A glutamate on a helix, with exposed leucines and an isoleucine nearby, marked the site where this nanobody met its target, the dinitrogenase iron-molybdenum cofactor biosynthesis protein from Methanobacterium. Every verdict on binding came from a prediction of the interface, with structures and outcomes alike computed rather than measured.

Target sequence: MIICVPSMESTGLLSKISTHFGKTPYFTILDMENNEIKTLETKKIESRHAGGKKTPAEIIIEINPDVVLCANLGLKAVEMLKEHGIKIYVEASGTVENSLKAYLNNELKLADENTACSEGH

Starting nanobody: QVQLVESGGGLVQAGDSLRLSCAASGRTNILGAMGWFRQAPGKERERVASISILFRFTDYADSVKGRFTISRDNAKRTLYLQMNTLKPEDTAVYYCAAVDDRGNTYWGQGTQVTVSS

Structure prediction before any mutation:
Amino acid sequence: MIICVPSMESTGLLSKISTHFGKTPYFTILDMENNEIKTLETKKIESRHAGGKKTPAEIIIEINPDVVLCANLGLKAVEMLKEHGIKIYVEASGTVENSLKAYLNNELKLADENTACSEGH
Amino acid sequence: QVQLVESGGGLVQAGDSLRLSCAASGRTNILGAMGWFRQAPGKERERVASISILFRFTDYADSVKGRFTISRDNAKRTLYLQMNTLKPEDTAVYYCAAVDDRGNTYWGQGTQVTVSS
């Protein structure tokens, strides 16, 4: 199972999660098996370059994770990711490790049109 | 409420080994992942290695894989970094860090490692 976490740093499990999905500087990408981490990667999200830069949501679609863990996510991004079969969990907080623990304990909320942040336009 | 104190730094020659220690005290039961970071003069602080006890996972920067080993003694509440085959480019101040269950990060004061040729 591949989990993607918008992150403020490149410090792996210690990274603070991003509170602004559209401006996230990194994605932390975990391969999980039997509640164990097999691999951890960090992908840097580069500043927009004129005429070609992909949005964070488009980059996630290319990564093709099973799950995204984030603090919040706008309605448009929720719709895009759901169309590609990607599950989104919101209300994550703290670090990547904190968010992963919360996910495995069923403490995060599955995002849908009713739980998406309306200010994500 | 958490204090981290590094020790074991010093001046060594290329090819030598060092073992850094980080003693944690205070409310250490709230700590999750821990790690070693380093900062050389004129550079940004970088992750060297991290460990999660919860997930039984260790992670290393590419530049130290195969040479450095992170470990933790839970009974002594101590984090270690075994540094083998040291190179001049490993010269830096090494910092211990830990995060708590709310995402707060605690830093030690740092310990200097200097590797001469």

Numbering is sequential along each chain, with no antibody scheme. That glutamate, target E97, began with hydrogen bonds to the binder's S52 and the backbone of its A33. Binder F55 lay between the helix and a neighbouring strand, while binder F37 and V99 rested against L14 in a target loop. Each step was compared with its parent, the best design up to then.

## Step 1: L54I

With L54I in CDR2, computed binding stayed about level, and the parent was kept. The leucine had rested against target K101, whereas isoleucine only grazed K101 and E97. Loosening that contact apparently cost little.

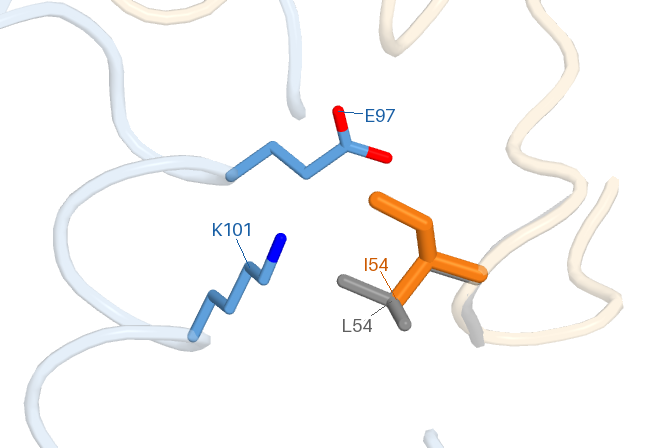
L54I beside target E97 and K101, with the old side chain gray, the new one orange and target residues blue. Here and below, any dashes link polar atoms that lie close in one sampled model; the description keeps to bonds found in a majority of the models.

## Step 2: T105V

The CDR3 swap T105V was predicted to boost binding and gave the new parent. Threonine had just brushed target K16, and valine made similarly light contact with L14, K16 and T95. Trading a hydroxyl for a methyl may have suited the nonpolar surface around L14.

The benefit could also have been indirect. Binder A33 now met target L13, binder R56 met target E36, and binder F55 formed a backbone-to-backbone hydrogen bond with target I37.

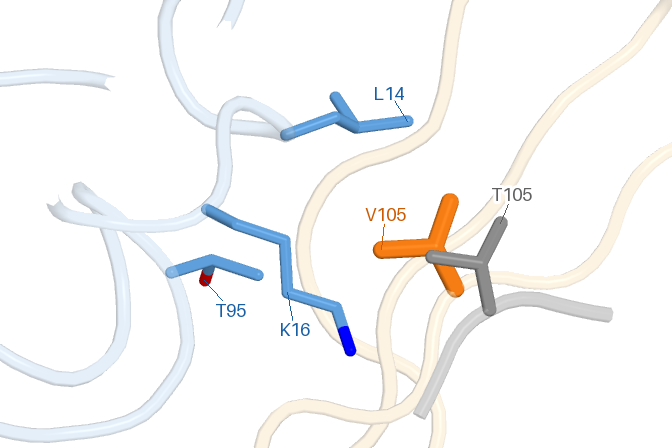
T105V with target L14, K16 and T95.

## Step 3: F55H

Computed binding went down sharply with F55H in CDR2. Phenylalanine had contacted target M32, I37, E97, L100, K101 and L104. Histidine kept only I37 and L100, and the backbone hydrogen bond to I37 disappeared, as did the salt bridge from binder R56 to target E36. A smaller, more polar ring was probably a poor match for this largely hydrophobic patch.

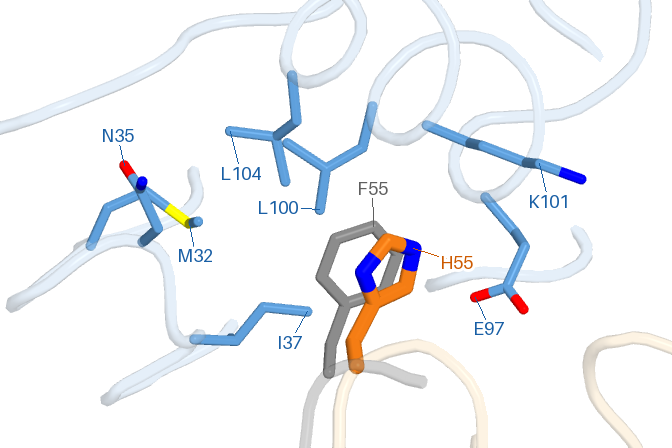
F55H among target M32, I37, E97, L100, K101 and L104.

## Step 4: F55I, F57T and V99L

Together, F55I and F57T in CDR2 and V99L in CDR3 were expected to enhance affinity, and all three were carried forward. The pose shifted. I55 held the helix at target L100, K101 and L104 but gave up the ring's other contacts. Where F57 had lain along the target strand from I37 to L40, T57 touched I37 and hydrogen-bonded to its backbone. L99 kept valine's partners, target L14 and T95.

In the framework, binder R47 gained packing and a hydrogen bond to the backbone of target L40, while binder F37 left target L14. Binder L54 moved from target K101 to E97, and binder A33 lost target L13. New hydrogen bonds along the strand may have helped, but no single swap could be credited.

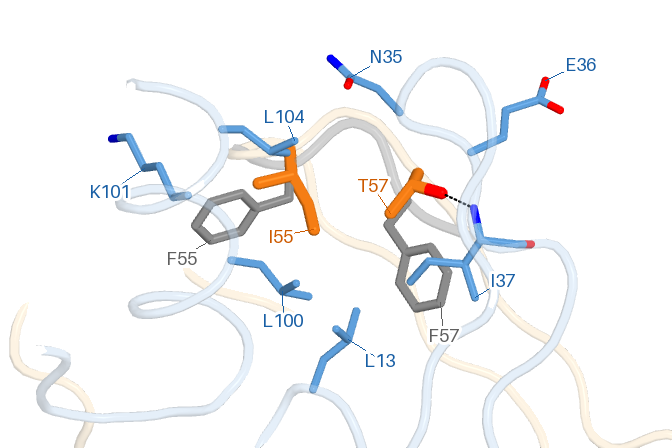
F55I and F57T near target I37, L100, K101 and L104, with the old binder laid onto the new pose.

## Step 5: A33T

A33T in CDR1 was predicted to diminish binding greatly. Alanine had sat against target L14 with its backbone hydrogen-bonded to E97. The threonine variant could not be placed reliably, so crowding by its branched side chain was only a plausible explanation.

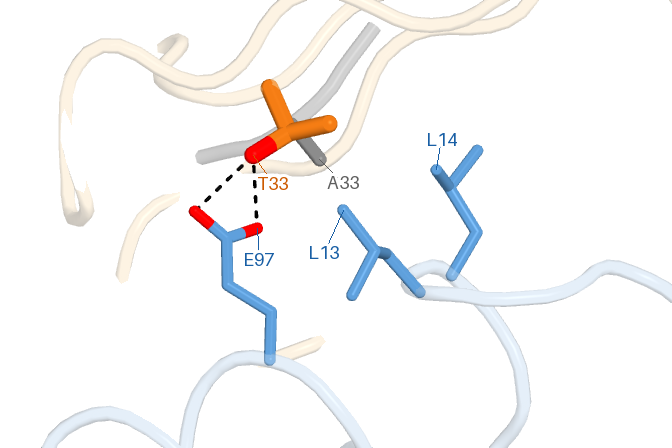
A33T with target L13, L14 and E97.

## Step 6: A33P

The A33P variant was predicted to bind far more weakly than the parent. Proline contacted target L13, L14 and E97, but alanine's backbone hydrogen bond to E97 was gone. Proline has no amide hydrogen to donate, and the added packing apparently could not make up for that.

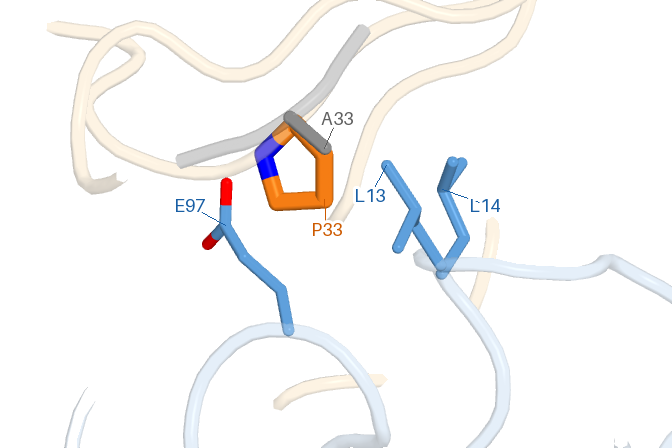
A33P beside target L13, L14 and E97.

## Step 7: T57F

Restoring phenylalanine through T57F sent computed binding steeply down. No dependable pose emerged, but the swap removed the hydroxyl that had bonded to the backbone of target I37. Since the starting design had accommodated F57, the ring's fit likely depended on the neighbouring residues and the earlier pose.

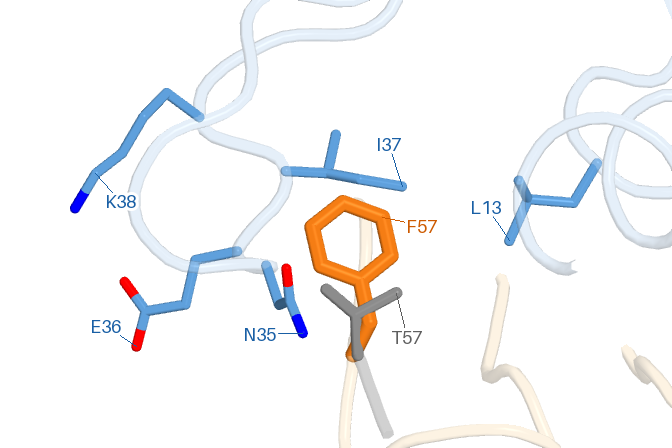
T57F near target E36, I37 and K38, with the variant laid onto the parent's pose.

## Step 8: S52E, L54Y and G103A

The combination of S52E and L54Y in CDR2 with G103A in CDR3 was expected to reduce affinity severely. In the parent, S52 had hydrogen-bonded to target E97, L54 had leaned on the same residue, and G103 had skimmed target K16 and T95. The variant's placement was uncertain. Repulsion between the new glutamate and E97 was a reasonable suspect, though that swap was never tested alone.

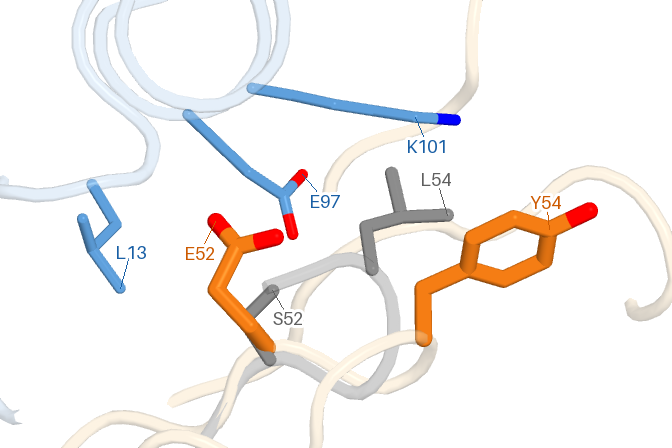
S52E and L54Y near target L13, E97 and K101, overlaid on the parent's pose.

## Step 9: L99R

L99R in CDR3 was predicted to diminish binding. Leucine had packed against target L14 and T95. Arginine kept T95, made a salt bridge with target E9 and hydrogen-bonded to the L14 backbone, but it lost the packing on L14 and brought its positive charge up against target K16. The lost hydrophobic contact and the repulsion probably outweighed the new polar bonds.

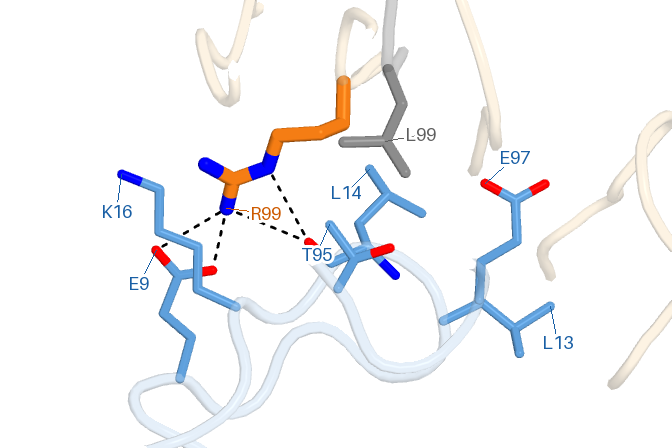
L99R with target E9, L14, K16 and T95.

## Step 10: A33H

Expected affinity fell a long way with A33H. No trustworthy complex was available to compare with alanine's contacts to target L14 and E97. Taken with threonine and proline, histidine suggested that this position had little room for more than a methyl group.

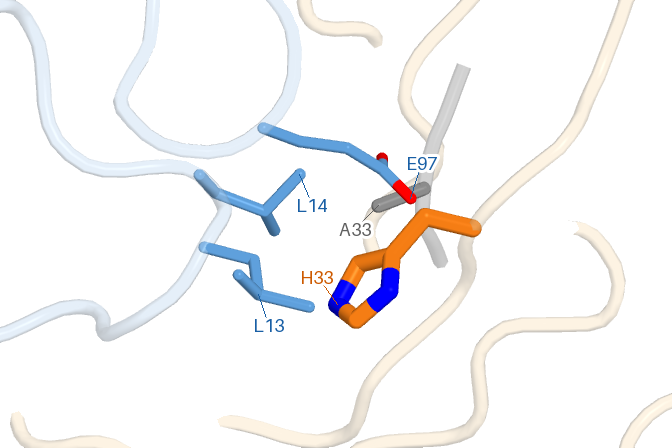
A33H next to target L13, L14 and E97.

## Step 11: G103F

Computed binding went up with G103F in CDR3, and this variant became the parent. Glycine had made only glancing contact with target K16 and T95, while phenylalanine lay against G94, T95 and N98, where a loop leads into the helix. The ring probably helped by covering surface that glycine could not reach. A target glycine such as G94 leaves its backbone accessible, which can suit a flat aromatic side chain.

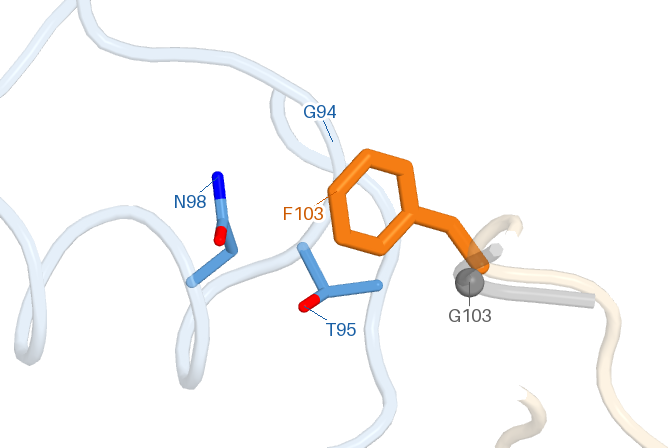
G103F with target G94, T95 and N98.

## Step 12: L31N, I55F and L99T

A variant carrying L31N, I55F and L99T, one swap in each CDR, was predicted to bind much more weakly. Position 31 had no consistent target contact before or after. F55 reached target I37 and E97 and kept L100 and L104, but lost K101. T99 held target L14 and let go of T95.

Other contacts were traded too. Binder E44 gained a salt bridge with target K44, for example, while binder D59 left target I37 and binder K65 lost its hydrogen bond to the backbone of target K38. A poorer hold on the strand may have mattered, but the effects of the swaps could not be separated.

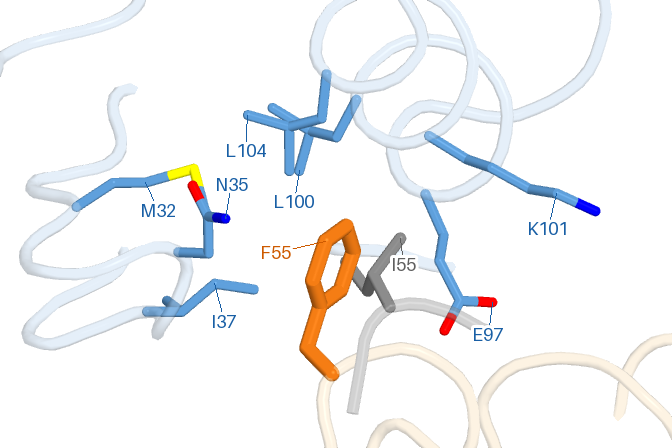
I55F among target I37, E97, L100, K101 and L104.

## Step 13: G35M

G35M, at the end of CDR1, was expected to reduce affinity by a wide margin. Glycine had scarcely reached target L14, and methionine pressed on both T11 and L14. However, binder A33 slid from target L14 to L13, and binder S52 lost its packing against target E97. The added bulk seemed to make its contacts at the neighbours' expense.

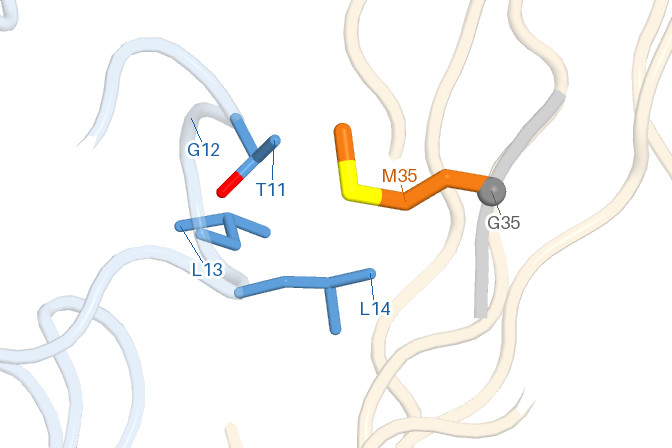
G35M beside target T11, G12, L13 and L14.

## Step 14: S50K

A large drop in computed binding followed S50K in CDR2. Serine had lightly touched target L13 and L14, and the lysine variant had no convincing pose. A long, charged side chain may have found neither room nor a partner beside those leucines.

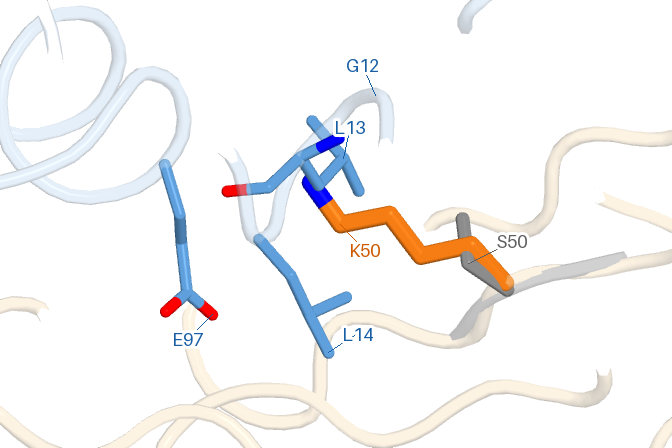
S50K near target G12, L13, L14 and E97, laid onto the parent's pose.

## Step 15: G32L, T57I and L99F

Making G32L, T57I and L99F at once was predicted to diminish binding drastically. G32 in CDR1 had grazed target E97, T57 had bonded to the backbone of target I37, and L99 had covered target L14 and T95. Each swap added bulk, and isoleucine lacked threonine's hydroxyl, but without a reliable model the cause remained open.

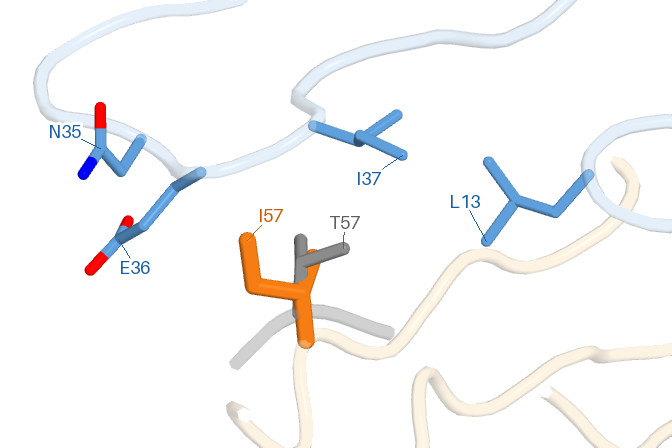
T57I near target L13, N35, E36 and I37, superimposed on the parent's pose.

## Step 16: G35S, S52V and R56T

With G35S, S52V and R56T, the nanobody was predicted to bind far more weakly. Binder G35 and R56 had only brushed target L14 and N35, respectively, whereas S52 had supplied a hydrogen bond to target E97 that valine's side chain could not make. That loss was one possible cause, although the swaps came together and the variant's position was unresolved.

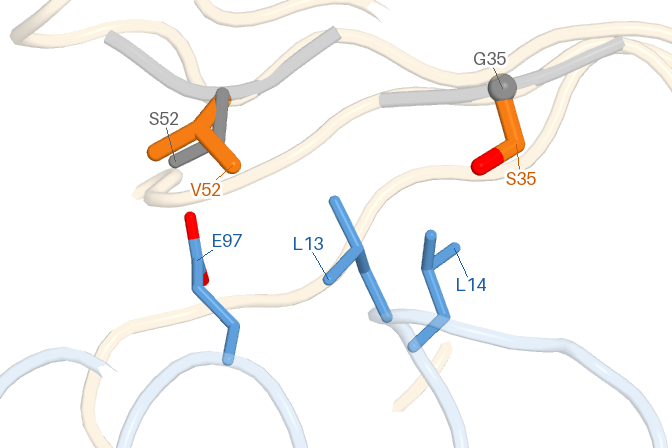
S52V and G35S near target L13, L14 and E97, laid onto the parent's pose.

## Step 17: S50W

S50W drove computed binding far down. Tryptophan replaced a serine at the edge of contact with target L13 and L14, and no credible pose resulted. Because a charged chain and an aromatic ring had both fared badly here, size was a likelier explanation than charge alone.

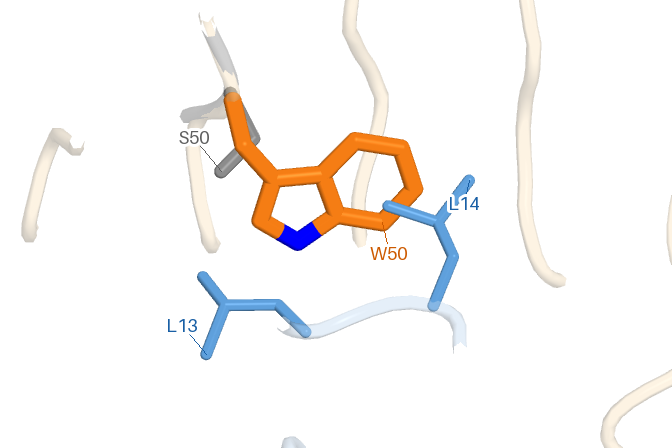
S50W beside target L13 and L14, overlaid on the parent's pose.

## The resulting design

The best design came from step 11 and carried F55I, F57T, V99L, G103F and T105V. It was predicted to bind far more tightly than the starting nanobody, and its interface was modelled with confidence.

Final sequence: QVQLVESGGGLVQAGDSLRLSCAASGRTNILGAMGWFRQAPGKERERVASISILIRTTDYADSVKGRFTISRDNAKRTLYLQMNTLKPEDTAVYYCAALDDRFNVYWGQGTQVTVSS

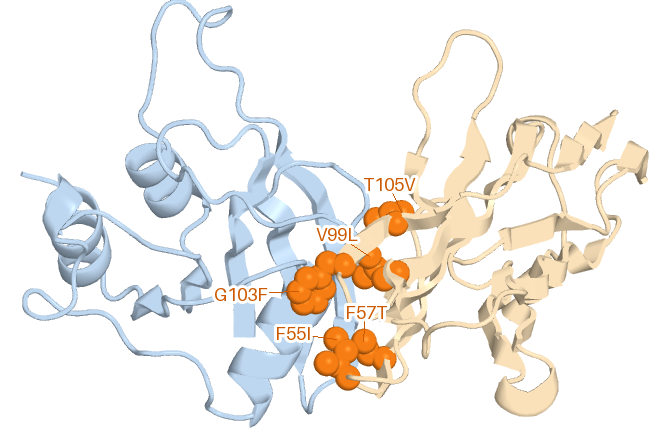
The whole final complex, with the target pale blue, the binder pale orange and side chains that differ from the start as orange spheres.

## What the predictions favored

The predictions favored small binder residues facing target L13, L14 and E97: A33 with its backbone free to hydrogen-bond, S52 with its hydroxyl, and compact G35 and S50. Around these they favored hydrophobic side chains, with I55 on the target helix, L99 on target L14 and T95, aromatic F103 over target G94, T95 and N98, and V105 at the rim. Along the target strand, the preferred pose used polar binder residues, T57, K65 and R47, to bond to the backbone of I37, K38 and L40, respectively.

By the same predictions, the things to avoid were added bulk at binder positions 33, 35 and 50, proline at 33, histidine at 55, arginine at 99, and phenylalanine at 57 once the pose had shifted. Replacing S52 also looked risky, though that evidence came only from combined swaps. A larger side chain did best where it covered open surface at the edge of the site and left the hydrogen bonds to target E97 and the packing on target L14 intact.